# Fitting a minibinder to guanylate kinase

The binder in this study covers a mixed surface of guanylate kinase: a glycine-rich loop, the helix that follows it, and neighboring loops crowded with charged side chains. It is a 63-residue minibinder that meets this surface with two helices and the loop between them. All the complexes here are computer models, so every binding outcome is a prediction rather than a measurement.

Target sequence: MQTVSGKVLIFSAPSGSGKSTIIGRLLERFPQLEFSISATSRAPRGTEADGREYYFLSNDDFKARAAAGEFVEWEEVYAGTCYGTLRSELKRIWDKGHVIVFDVDVKGGVNLKRIFGAQALSVFVMPPSVDELQRRLEGRGTDSPETIARRVAKAEQELAFAPQFDRVVVNDCLATAVAEAERITEAFIG

Starting binder: NLEEEIDSFISLFERFLRWLRYLRAKINDGDFEDENDEDIEGTIEYFFSALFPKFEDIIEELQ

Predicted starting complex, target first:
């Protein structure tokens, strides 16, 4: 059986790690990178539109497609709210000769790496320390101490997943983190 | 040639738009608060500084 030739880049990060910024710089640098558009059963918010931020499905349609095997992976994150990756999305991106970019939580990242195996490179983006993460959150000045404590605790739990990723990028200095992410990406897709 | 310069501009512009839509989705999902404002601003400026020379390249092909 001829293997599918497409490649996947998976990014996960605990809160406050600057993952979105790093992905943005990679998108500018590498024309073949393309975000996967997730499917969801939640309603659009604000100006969101189908096929832009998400593929918006009713809960019943989502479940029917899941039962029909139309998802690479999916999860019901709470009752009536599902997220997943349609198999047709892989085809859409790979037919262009592009590399799929996933931005997922740490559990999703581990799961997607298991699903895609050698076709995927999984990258964990982290702050240099939990103390630095806390300082960054406090420095914004918009969150209560209780909210900061919850976010720090969640980040500590997420940091435990770092060894399960192919590569770790520590975002202490953005320029250095971007350079490292670019080297990793170029070596993989190159 | 003009066609290549237009395609280059479109490619970069589409990636910039896709990244902006990704950020909006993070805002709507409550995840944007994880980002550093100065880094986001710098990335927007980075995209614009890359787009402007491509726009100039198109203008030069028309001359």
């Amino acid at each position: 059986m001829q293997t599918v030739s497409g490649k996947v880049l998976i990014f996960s990060a605990p809160s406050g790690s600057g993952k979105s910024t790093i992905i943005g710089r990679l998108l500018e640098r590498f024309p073949q990178l393309e975000f996967s558009i997730s499917a969801t059963s939640r309603a659009p918010r604000g100006t969101e539109a189908d096929g832009r931020e998400y593929y918006f499905l009713s809960n019943d349609d989502f479940k029917a497609r899941a039962a029909a095997g139309e998802f690479v992976e999916w999860e019901e994150v709470y009752a009536g709210t599902c997220y997943g990756t349609l198999r047709s999305e892989l085809k859409r991106i790979w037919d262009k000769g592009h590399v799929i970019v996933f931005d997922v939580d740490v559990k999703g990242g581990v799961n997607l790496k298991r699903i895609f195996g050698a076709q995927a490179l999984s990258v964990f983006v982290m702050p240099p320390s939990v103390d630095e993460l806390q300082r960054r959150l406090e420095g914004r000045g918009t969150d209560s101490p209780e909210t900061i404590a919850r976010r720090v605790a969640k980040a500590e739990q997420e940091l435990a997943f770092a060894p399960q990723f192919d590569r770790v990028v520590v975002n202490d200095c953005l320029a250095t983190a971007v350079a490292e992410a670019e080297r990793i990406t170029e070596a993989f897709i190159g | 040639n003009l066609e290549e310069e237009i395609d280059s501009f479109i490619s970069l512009f589409e990636r910039f738009l896709r990244w902006l839509r990704y950020l909006r989705a993070k805002i709507n999902d409550g995840d944007f608060e994880d980002e550093n404002d100065e880094d986001i601003e710098g990335t927007i400026e980075y995209f614009f500084s890359a787009l402007f020379p491509k726009f100039e390249d198109i203008i030069e092909e028309l001359q």

## Round 1: W19Y and Y46V

Binder W19, in the first helix, lies against target G24 and L27 and hydrogen-bonds to the backbone of S20. Binder Y46, in the second, rests on target R25 and E28 and hydrogen-bonds to the latter. Here the two mutations raise predicted binding, and both are carried forward.

Y19 and V46 touch the same residues as their predecessors but lose the hydrogen bonds. Smaller side chains may sit more comfortably against the target helix, though the contacts don't explain the gain or show which mutation supplies it.

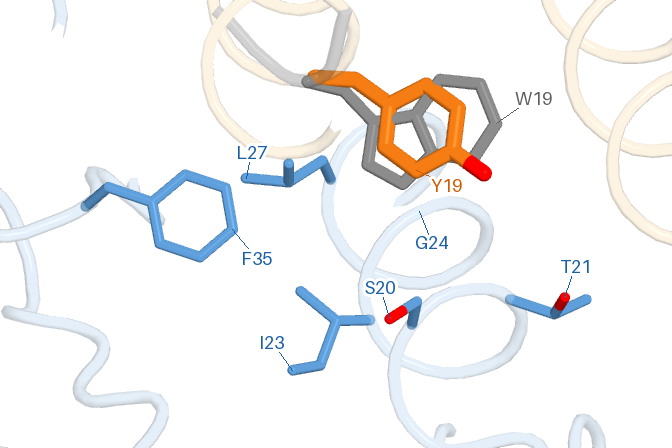
W19Y near target S20, G24 and L27, with the old side chain gray, the new one orange and target residues blue. These views use one predicted model apiece and draw its polar contacts as dashes; the text goes by what most predictions agree on, which may be fewer bonds.

## Round 2: N28Q and E35M

Binder N28 hydrogen-bonds to target E48 and, through its backbone, to R45. E35, in the binder's loop, hydrogen-bonds to the backbone of target K19, S20 and T21. This variant is predicted to bind more weakly than the best design so far and is dropped.

The binder shifts, Q28 loses E48, and M35 only grazes target S15 and S20. Backbone NH groups at the start of a helix welcome a carboxylate, so losing the glutamate is a plausible cause.

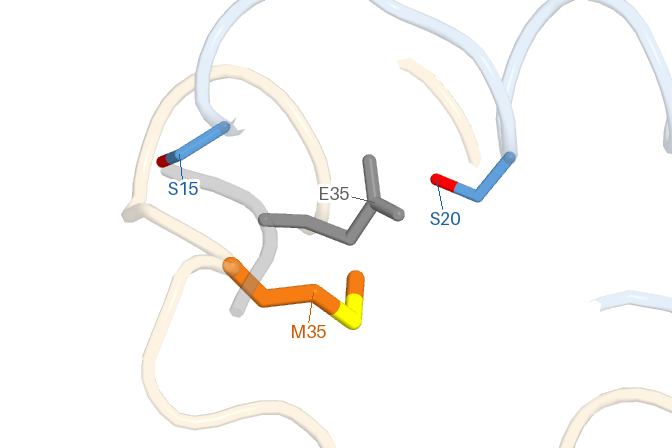
E35M near target S15 and S20, with the old binder laid onto the new pose.

## Round 3: R15M and F32M

Binder R15 hydrogen-bonds to the backbone of target L27 and E28 and leans on P31, while binder F32 just brushes target R140 and R151. With these mutations, predicted binding suffers badly, and neither is kept.

The model finds no reliable placement for the binder. Methionine cannot donate arginine's hydrogen bonds, which makes R15M a suspect, but F32M could also disturb the loop.

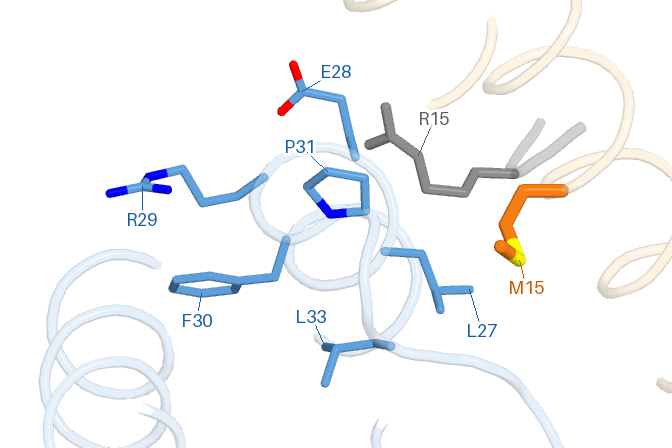
R15M near target L27, E28 and P31.

## Round 4: F47P

Binder F47 sits in the second helix, against target L27 and E28. The proline mutant shows diminished binding in the prediction, so phenylalanine stays.

P47 makes no lasting contact, and the binder shifts. Proline removes the aromatic surface and lacks the backbone NH a helix needs, so both packing and helix shape probably pay.

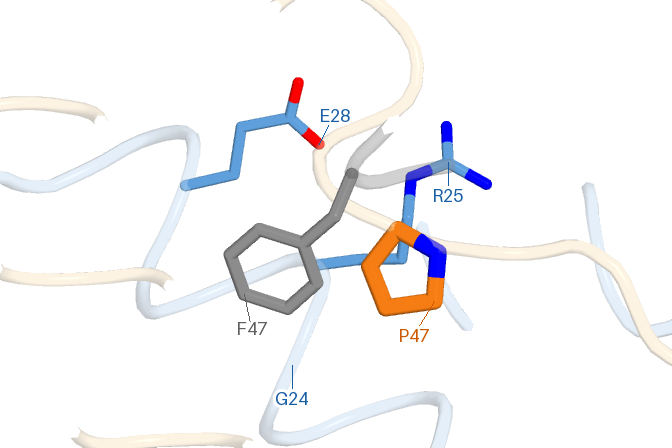
F47P near target G24, R25 and E28, with the old binder laid onto the new pose.

## Round 5: R21F and D34N

Binder R21 lies against target R52, placing two positive charges together. Binder D34 forms a salt bridge with target R140. Here the pair leaves predicted binding about level, and the best design so far stands.

In a shifted pose, F21 still touches R52, while N34 loses the salt bridge and only skims target S15, G16 and K154. Relief of a repulsion may be offsetting the loss of an attraction.

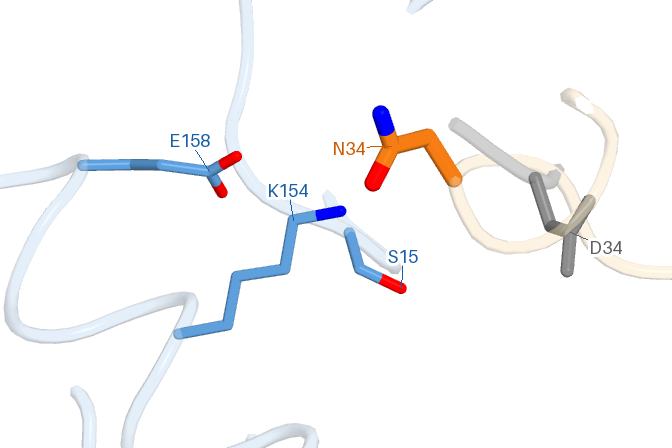
D34N near target S15 and K154, with the old binder laid onto the new pose.

## Round 6: D34N, D39L and F48I

Binder D34 pairs with target R140, binder D39 touches target T21 and L174, and binder F48 has no consistent target contact. This variant's predicted binding is weaker than that of the best design so far, and it is set aside.

N34 trades its salt bridge for hydrogen bonds to target S15, G16 and R151. L39 keeps the same neighbors, and I48 stays off the interface. The lost charges may matter near the target's arginines, though F48I could also alter the binder's own packing.

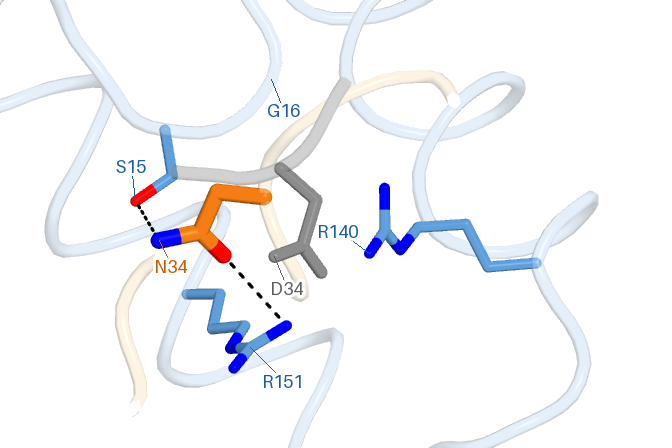
D34N among target S15, G16, R140 and R151.

## Round 7: R15E, R18N and D29G

Binder R15 holds the backbone of target L27 and E28, and binder R18 lightly touches target E34 and F35. Binder D29 makes a salt bridge with target R42 and a hydrogen bond with Y54. Predicted binding suffers severely, and all three mutations are discarded.

No dependable pose emerges. Glutamate would put negative charge near backbone carbonyls and target E28, while glycine removes a salt bridge and tends to loosen helices. Either could contribute, as could R18N.

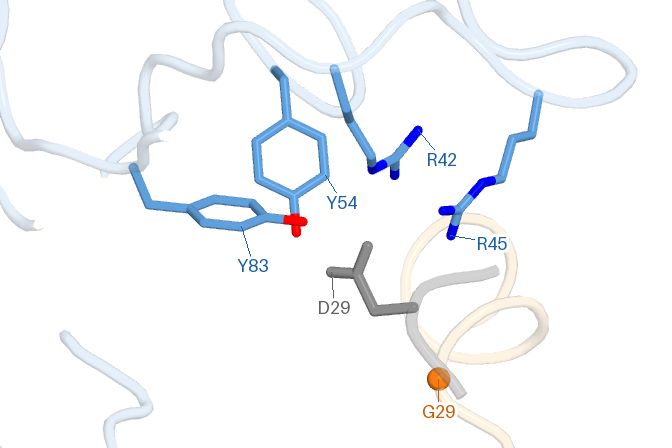
D29G near target R42, R45 and Y54, with the variant laid onto the earlier design's pose.

## Round 8: R21F

This mutation now comes alone, replacing the binder arginine that lies against target R52. The mutant's predicted binding is greatly enhanced, making it the best design so far.

F21 rests on target R52 and E53. Elsewhere, binder Y19 gains a hydrogen bond to the backbone of target S20, and binder I40 reaches S20 too. The ring likely helps by removing repulsion and offering the arginine a flat face to lie on. In hindsight, D34N appears to cancel this benefit in round 5.

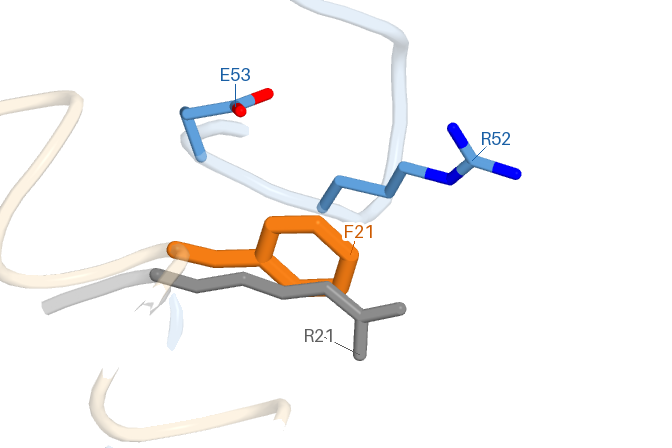
R21F beside target R52 and E53.

## Round 9: R24N and N28Q

Binder R24 hydrogen-bonds to target T47 and forms a salt bridge with E53. Binder N28 contacts target R45 and E48. Here the mutations keep predicted binding roughly steady and are not adopted.

N24 hydrogen-bonds to both T47 and E53, apparently standing in for the arginine. Q28 keeps its backbone bond to R45 but loses the hydrogen bond to E48. That seeming tolerance points further toward E35M as the problem in round 2.

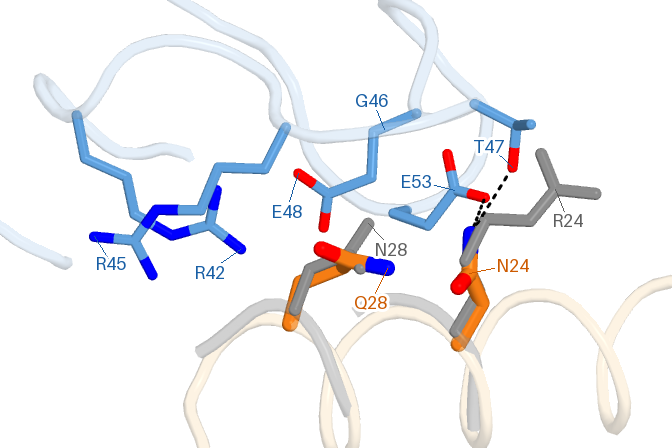
R24N and N28Q near target R45, T47, E48 and E53.

## Round 10: R15N, R18Y and F47N

Binder R15 bonds to the backbone of target L27 and E28, and binder F47 covers the same two residues. Binder R18 now touches target F35 and I37 and hydrogen-bonds to the backbone of R52. The variant is predicted to bind less well than the best design so far and is dropped.

All three replacements find backbone hydrogen bonds on the target: N15 to P31, Y18 to G51 and N47 to G24. Yet neither asparagine touches L27, suggesting that the new bonds cannot make up for the lost hold on the target helix.

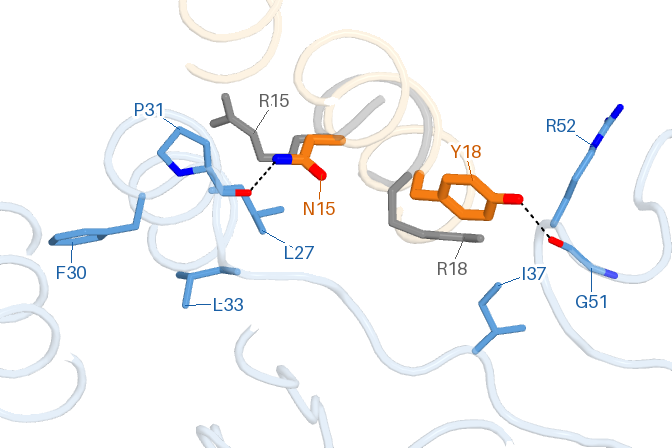
R18Y and R15N near target P31, I37, G51 and R52.

## Round 11: Y19N, N28E and F47Y

Binder Y19 lies across target S20, G24 and L27, binder N28 hydrogen-bonds to target E48, and binder F47 contacts target L27 and E28. With this combination, predicted binding suffers heavily, so nothing is carried forward.

The binder has no convincing placement. Asparagine gives up the ring at position 19, glutamate would face the like-charged E48, and tyrosine adds a hydroxyl that may not fit. Their effects cannot be separated.

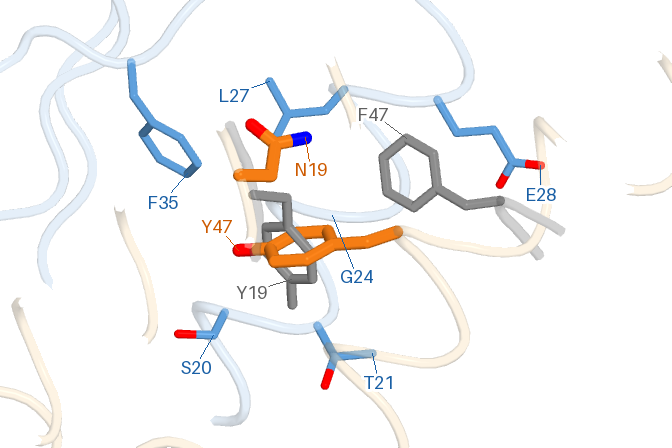
Y19N and F47Y near target S20, G24, L27 and E28.

## Round 12: Y19H

Binder Y19, which touches target S20, G24 and L27 and bonds to the S20 backbone, changes by itself. The mutant's predicted binding is sharply diminished, and tyrosine stays.

H19 contacts target S20, I23, L27 and F35 but loses G24 and the hydrogen bond. The pose shifts, and binder Y22 lets go of S20. Since tryptophan and tyrosine both serve here, histidine is probably too small and polar for this patch.

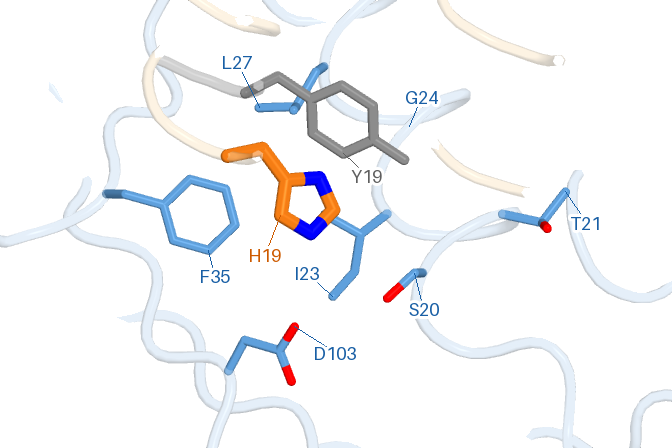
Y19H among target S20, I23, G24, L27 and F35.

## Round 13: R24N, A25R and A50S

Binder R24 engages target T47 and E53, binder A25 touches target E53 and Y54, and binder A50 touches target E28. Here the three mutations raise predicted binding, giving a new best design so far.

N24 again hydrogen-bonds to T47 and E53. The binder's new R25 lies on E53 and Y54, and S50 adds a hydrogen bond to E28. Because R24N looks neutral in round 9, the gain may come from the other two, but neither is tested alone.

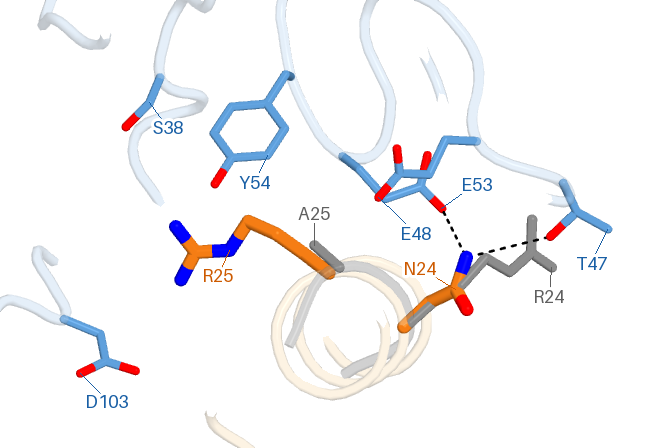
R24N and A25R near target T47, E53 and Y54.

## Round 14: R15M and R18L

Both binder arginines hydrogen-bond to target backbone, R15 at L27 and E28, and R18 at G51 and R52. This variant is predicted to bind far more weakly than the best design so far, so both arginines remain.

M15 still touches target L27 and P31, while L18 hardly reaches F35. Neither can form those hydrogen bonds, and nonpolar contact seems a poor substitute.

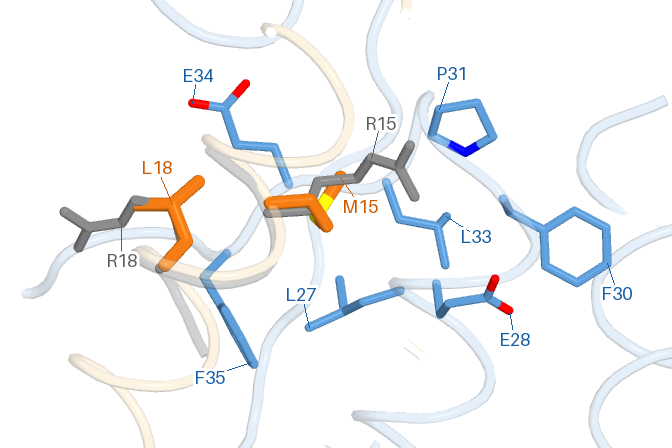
R15M and R18L near target L27, P31 and F35.

## Round 15: R15M, Y19Q and F21H

Binder R15 bonds to the backbone of target L27 and E28, binder Y19 spans target S20, G24 and L27, and binder F21 rests on target R52. Predicted binding suffers greatly, and the mutations are rejected.

The model cannot place the binder with any certainty. The result fits earlier losses at positions 15 and 19, leaving the effect of F21H unknown.

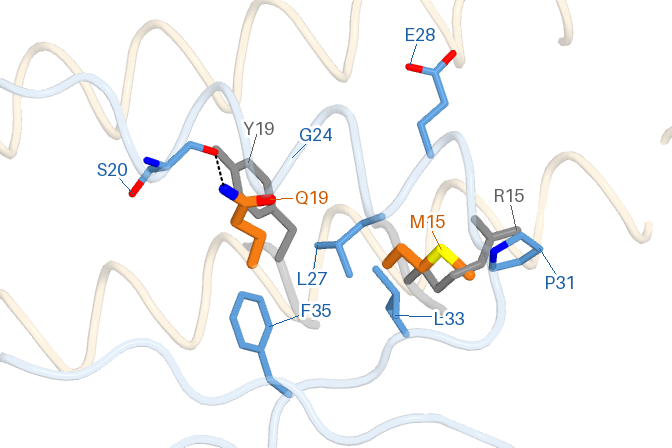
Y19Q and R15M near target S20, G24, L27 and P31.

## What this target wants

The best design overall comes from round 13 and carries W19Y, R21F, R24N, A25R, Y46V and A50S. Its interface is modeled with confidence, and it is predicted to bind far better than the start.

Final binder: NLEEEIDSFISLFERFLRYLFYLNRKINDGDFEDENDEDIEGTIEVFFSSLFPKFEDIIEELQ

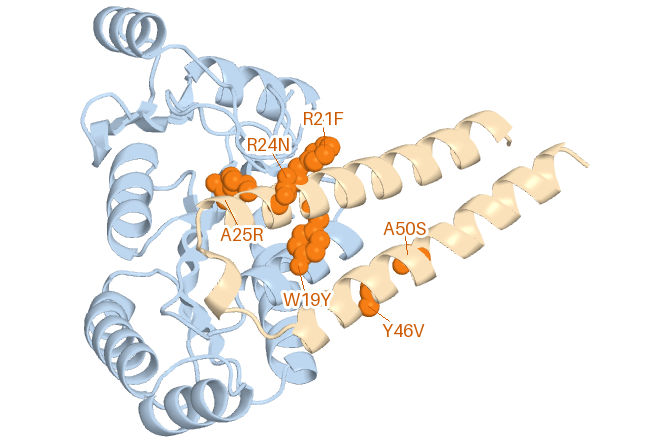
The final complex, with the target pale blue, the binder pale orange and side chains that differ from the start as orange spheres.

Along the target helix from S20 to E28, the predictions favor large rings at binder positions 19 and 47, specifically tyrosine and phenylalanine. At its far end they favor arginine at binder position 15, donating hydrogen bonds to the backbone. Every variant lacking that arginine fares worse, although each carries other mutations too.

Beside target R52, the clearest preference is for phenylalanine over arginine at binder position 21. With less direct evidence, the predictions also favor keeping binder R18 for backbone bonds, D29 and D34 for the target's arginines, and E35 for the backbone around target S20. Binder position 24 accepts either arginine or asparagine, while R25, V46 and S50 belong to improved combinations without individual credit.

The changes to avoid are a positive charge at binder position 21, a smaller polar residue at 19, proline at 47, and the loss of the charged side chains that reach the target's backbone and arginines.